Q: A phenylalanine followed by a tyrosine and two prolines marks this site on a Cupin 2 conserved barrel domain-containing protein from Thermodesulfobacteriota. The binder is an antibody Fv.

Target: MSEIKSVGTMQLIDNYDALKYYPTGVEGDLAPMLHGEHLSSHAMIIPPGFYPPHSHPMELLIICVKGSCDIFQGDGSVRGVMNPGSVALVPPNAEIGQEIHGPEPCQILVMVAPTVRTREEFVAMLDKASV

Starting design: VH: QVQLKESGPGLVQPSQTLSLTCTVSGFSLTSSHINWVRQATGRGLEWMGGVEYNGDTEYNSALKSRLTITRDTSKSQVFLKMHSLQSEDTATYYCARVIKYEWQGYSVITAWGQGTTVTVSS VL: DIQMTQSPASLSASLGETVTIECRASEDISNYLAWYQQKPGKSPQLLIYNAKYLKTGVPSRFSGSGSGTQYSLKINSLQSEDVASYFCQHSIKLPWTFGGGTKLELK

How should I read the results?

A: Every structure and outcome reflects a computed view of the interface, not a lab measurement. Numbering is sequential along each chain. Binder residues carry VH or VL, and the rest are the target's. The baseline is the best design so far.

Q: If the starting design acquires VH H33W and VL Y53L/L54V, which way does binding move?

A: The original residues have no reliable contacts, since the model cannot place the starting design. Binding is predicted to fall. The variant's placement is uncertain too, leaving the cause unclear.

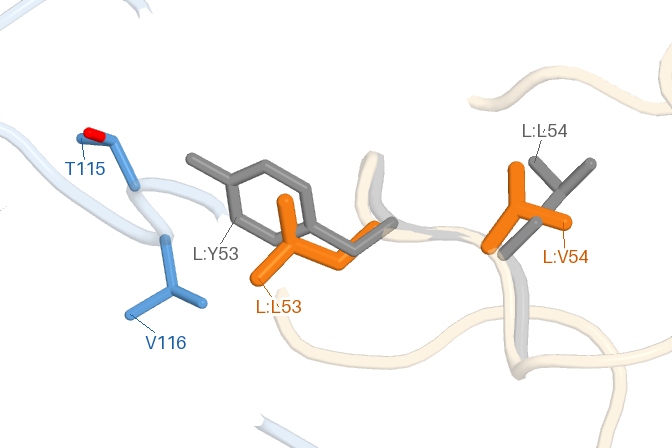
VL Y53L/L54V near target T115 and V116, with the old binder overlaid on the new pose, old side chains gray, new ones orange and target residues blue. Only one of the repeated predictions is pictured each time, with dashes for its possible hydrogen bonds; only those that persist from model to model count as bonds in the text.

Q: Does VH Y53H/Q104L/V108W reduce binding?

A: Again the old contacts are unknown. Yes, predicted binding drops, and no dependable pose emerges to explain it. The starting design stays.

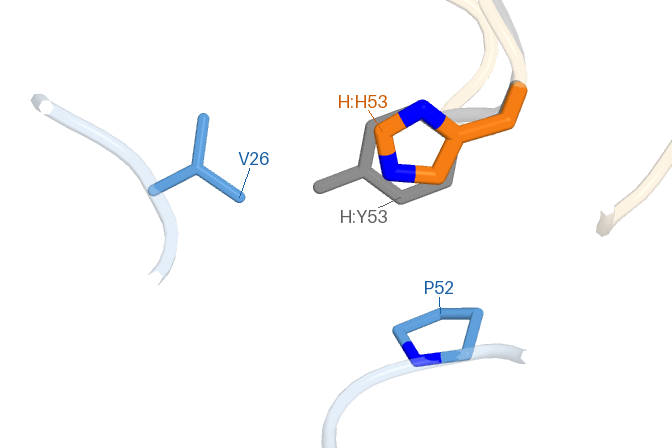
VH Y53H near target V26 and P52, with the old binder overlaid on the new pose.

Q: Does VH S31N/V108I with VL N50K, on that same unplaced baseline, impair binding?

A: No, predicted binding improves greatly, making this the baseline. In a now well-defined pose, VH N31 packs against P23 and G28 and hydrogen-bonds to D29 and the backbones of T24, G25 and G28. VH I108 rests on P52, while VL K50 grazes P53 and E95. Asparagine's amide plausibly suits the exposed backbone of this glycine-rich loop, though no mutation is isolated.

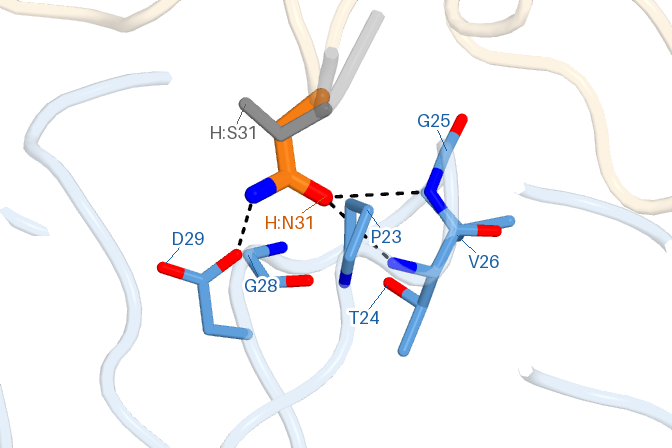
VH S31N beside target P23, T24, G25, V26, G28 and D29.

Q: Is the variant with VH Y106K and VL Y49S/Y53P stronger or weaker?

A: VH Y106 leans on P52 and VL Y53 on G74. Framework residue VL Y49 covers F50, P52 and P53 and hydrogen-bonds to G74's backbone. The variant is predicted to be much weaker and has no reliable pose. Removing three rings may strip away too much packing surface.

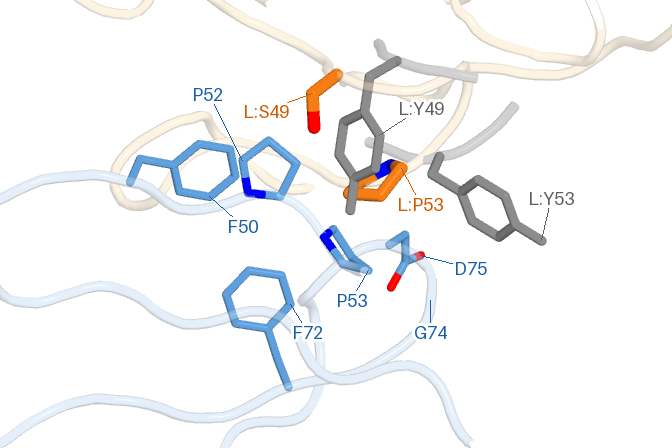
VL Y49S/Y53P near target F50, P52, P53 and G74.

Q: How does VH T30R/T110V with VL Y53S change binding?

A: VH T30 brushes P23, VH T110 meets F50 and P52, and VL Y53 covers G74. The mutations boost predicted binding and carry forward. VH R30 packs against P23, bonds to Y21's backbone and forms a salt bridge with D29. VH V110 keeps both nonpolar neighbours, which may prefer valine to threonine. VL S53 skims G74 and D75, and VH Y106 gains a hydrogen bond to P53's backbone.

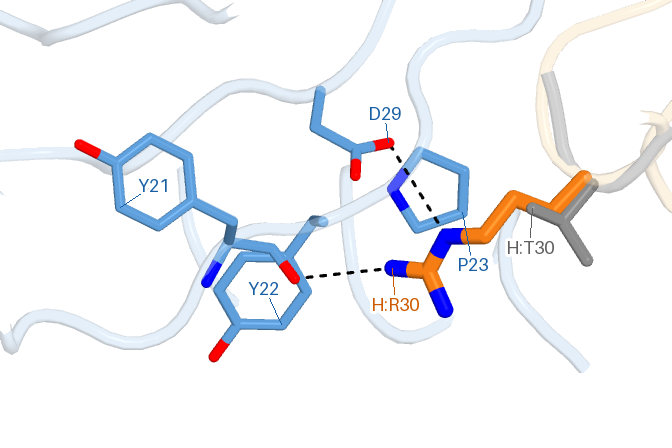
VH T30R beside target Y21, Y22, P23 and D29.

Q: Would swapping the baseline for the VH S32A/Y53N/Y106K variant improve the binder?

A: VH S32 has no lasting contact, VH Y53 lies against P23, T24, G25 and A129, and VH Y106 bonds to P53. No, the prediction is a large setback, with no trustworthy pose. Losing both tyrosines together may be responsible.

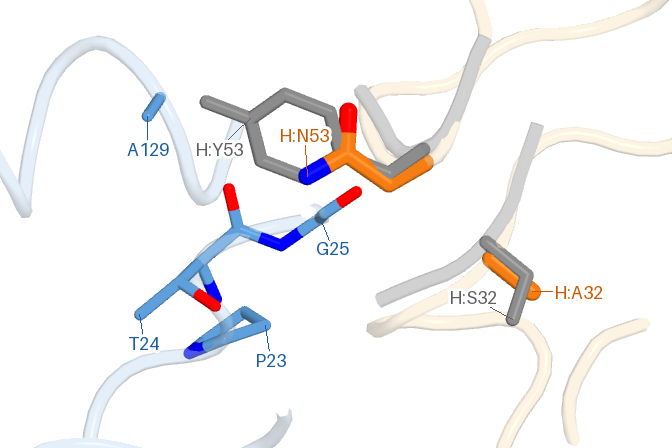
VH S32A/Y53N near target P23, T24, G25 and A129.

Q: Suppose the baseline acquires VH N31S/N54D/Y106K. Where does binding go?

A: VH N31 bonds to T24, G25 and D29, VH N54 grazes A129 and V131, and VH Y106 bonds to P53. Predicted binding falls steeply, and the pose becomes uncertain. Serine is probably too short to reproduce the amide's bonds, but the other mutations could contribute.

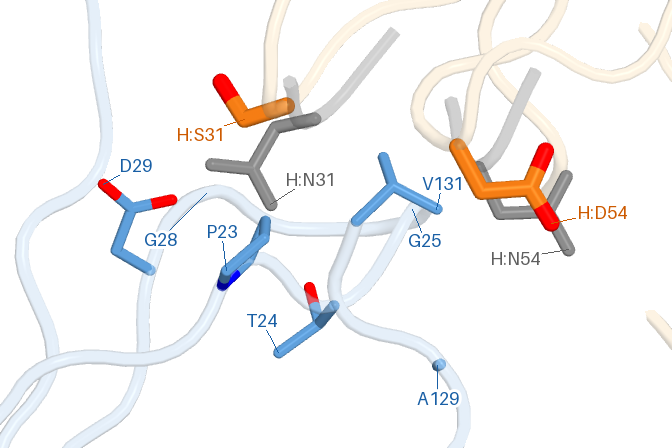
VH N31S/N54D near target T24, G25, D29, A129 and V131.

Q: Does VH R30N/Y101G/W103V reduce binding?

A: VH R30 engages Y21, P23 and D29. VH Y101 nestles against V26, P52 and H54 and bonds to P52's backbone, while VH W103 brushes S55 and H56. Yes, predicted binding drops sharply, leaving no reliable placement. Glycine likely empties the ring's space and loosens CDR-H3, though its share is unknown.

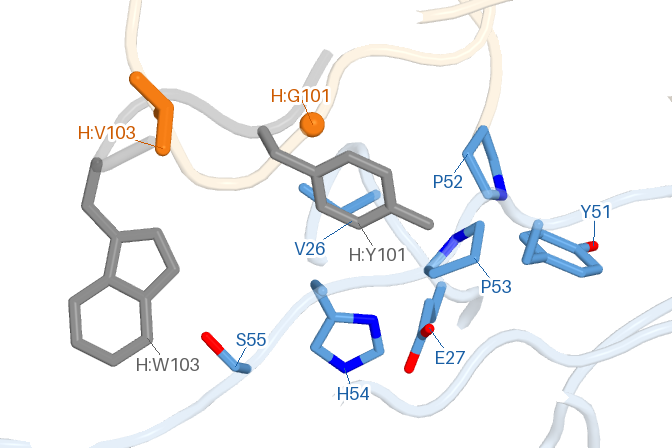
VH Y101G/W103V near target V26, P52, H54 and S55.

Q: Does VH Y101F/Y106K/I108M impair binding?

A: VH Y101 holds those same contacts, VH Y106 bonds to P53, and VH I108 sits on P52. Yes, modelled binding is badly impaired and the pose unresolved, so the baseline stands. Lost hydroxyls and altered packing around the proline pair are possible causes.

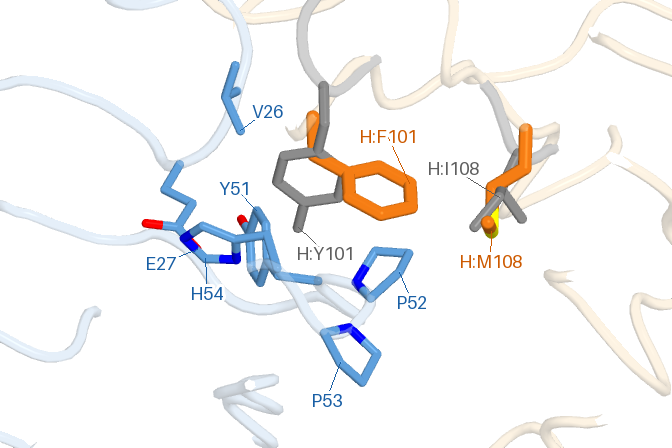
VH Y101F/I108M near target V26, Y51, P52 and H54.

Q: Is VH S32A/Y53N/E102P stronger or weaker than the baseline?

A: VH S32 and VH E102 lack lasting contacts, while VH Y53 covers P23 through G25 and A129. It is predicted to be stronger and becomes the baseline. VH N53 packs against G25 and bonds to its backbone, VH A32 grazes G25, and VH P102 grazes V26. VH N31 and VH R97 gain bonds to the backbones of G28 and V26 respectively, although VH R30 loses its Y21 and D29 links.

So VH S32A/Y53N fares well alongside VH E102P and poorly alongside VH Y106K. Proline may help by stiffening CDR-H3.

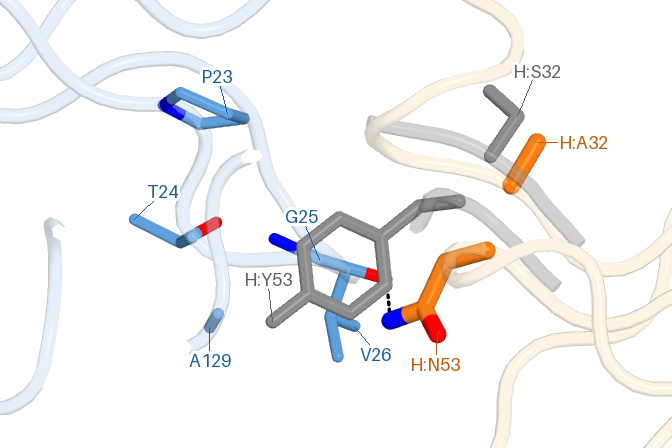
VH S32A/Y53N beside target P23 through V26 and A129.

Q: Briefly, what does VH R30T/N31H with VL S53Y do?

A: VH R30 touches P23, VH N31 bonds to T24, G25, G28 and D29, and VL S53 skims G74 and D75. The variant severely erodes predicted binding. VH H31 keeps the D29 bond but none to the backbone, and the bonds from VH N53 to G25 and VH R97 to V26 vanish. VH T30 only grazes the loop. New bonds elsewhere and fuller packing by VL Y53 apparently cannot replace that network.

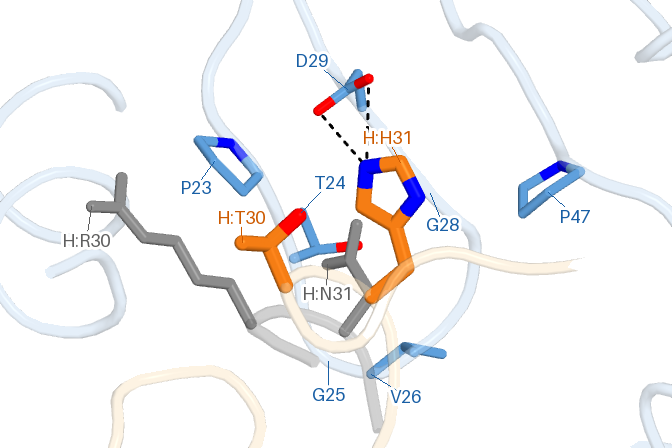
VH R30T/N31H near target P23, T24, G25, G28, D29 and P47.

Q: Would adopting VH N53Y/I99L/Y106F be an improvement?

A: VH N53 bonds to G25, VH I99 contacts V26, Y51 and P52, and VH Y106 bonds to P53. No, it is a major predicted setback. VH Y53 regains broad packing without the G25 bond, VH F106 merely brushes P53, and both VH L99 and VH R97 lose their hold on V26. Isoleucine's branching may fit better here, though the mutations cannot be separated.

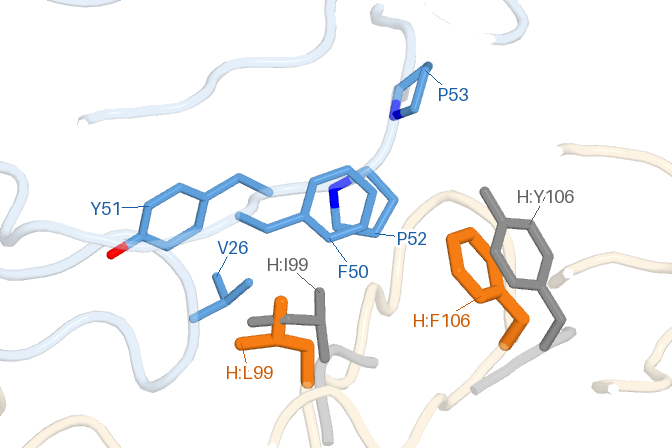
VH I99L/Y106F near target V26, Y51, P52 and P53.

Q: If the baseline takes on VH H33N/W103I, which way does binding move?

A: VH H33 grazes G25, while VH W103 now lies against H54 and bonds to S55's backbone. Predicted binding moves upward, and both mutations are kept. Neither new residue makes lasting contact, and the bonds from VH N53 to G25 and VL L54 to D75 disappear. The contacts do not explain this gain.

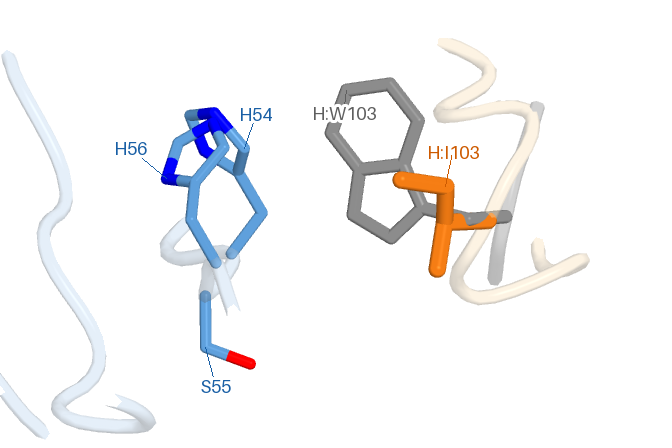
VH W103I near target H54, S55 and H56.

Q: Does VL Y49Q/L54I reduce binding?

A: VL Y49 spans F50, P52 and P53 and bonds to G74, while VL L54 lightly touches D75 and G76. Yes, predicted binding falls greatly and the pose is unreliable, so the baseline stays. Glutamine, like serine earlier, probably cannot replace a ring against phenylalanine and proline, although neither is tested alone.

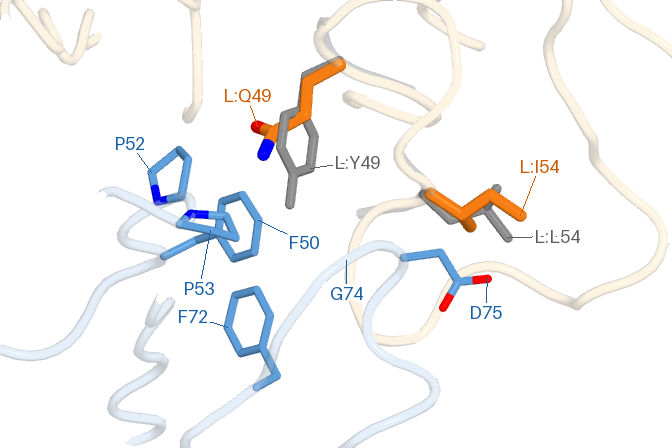
VL Y49Q/L54I near target F50, P52, P53 and G74, with the variant overlaid on the earlier design's pose.

Q: Does VH E52D/Y106K with VL K50N impair binding?

A: VH E52 has no lasting contact, VH Y106 bonds to P53, and VL K50 forms a salt bridge with E95. No, predicted binding improves, giving a new baseline. None of the replacements holds a contact, and VH Y101 loses a bond to E27, so the gain is unexplained. VH Y106K appears in several much poorer variants, yet is tolerated here. Its effect may depend on its companions.

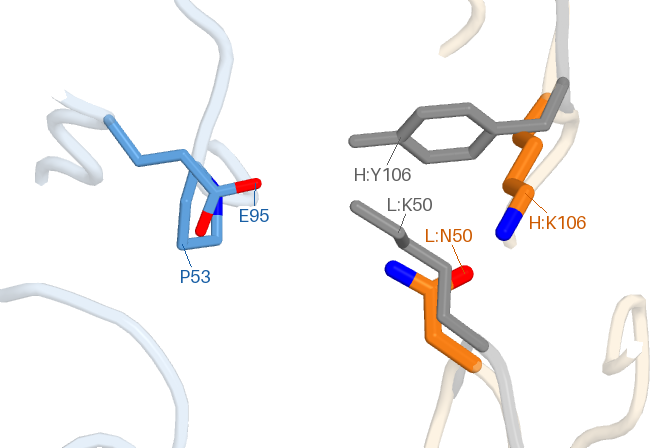
VH Y106K and VL K50N near target P53 and E95.

Q: Which design comes out best overall?

A: That latest variant, which has a confidently modelled interface and is predicted to bind far better than the start. It carries VH T30R/S31N/S32A/H33N/E52D/Y53N/E102P/W103I/Y106K/V108I/T110V and VL Y53S.

Final design: VH: QVQLKESGPGLVQPSQTLSLTCTVSGFSLRNANINWVRQATGRGLEWMGGVDNNGDTEYNSALKSRLTITRDTSKSQVFLKMHSLQSEDTATYYCARVIKYPIQGKSIIVAWGQGTTVTVSS VL: DIQMTQSPASLSASLGETVTIECRASEDISNYLAWYQQKPGKSPQLLIYNAKSLKTGVPSRFSGSGSGTQYSLKINSLQSEDVASYFCQHSIKLPWTFGGGTKLELK

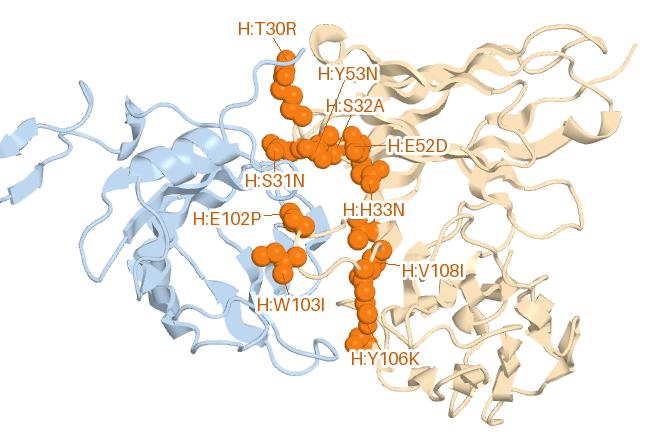
The final complex, with the target pale blue, the binder pale orange and side chains that differ from the start as orange spheres.

Q: What does this target want from a binder?

A: At the P23 to D29 loop, the predictions favor hydrogen bonds to backbone, from a compact amide at VH 31 and from VH R97, with VH R30 and VH N53 packing alongside. Around F50 through P53, they favor branched nonpolar side chains at VH 99, VH 108 and VH 110, plus tyrosines at VH 101 and VL 49 that both pack and hydrogen-bond. VL K55 and VL T56 add cover over F50.

The salt bridges to D29 and E95 appear dispensable. Since mutations come in groups, single-position lessons remain inferences, but the predictions argue against replacing VH N31, VH I99, VH Y101 or VL Y49.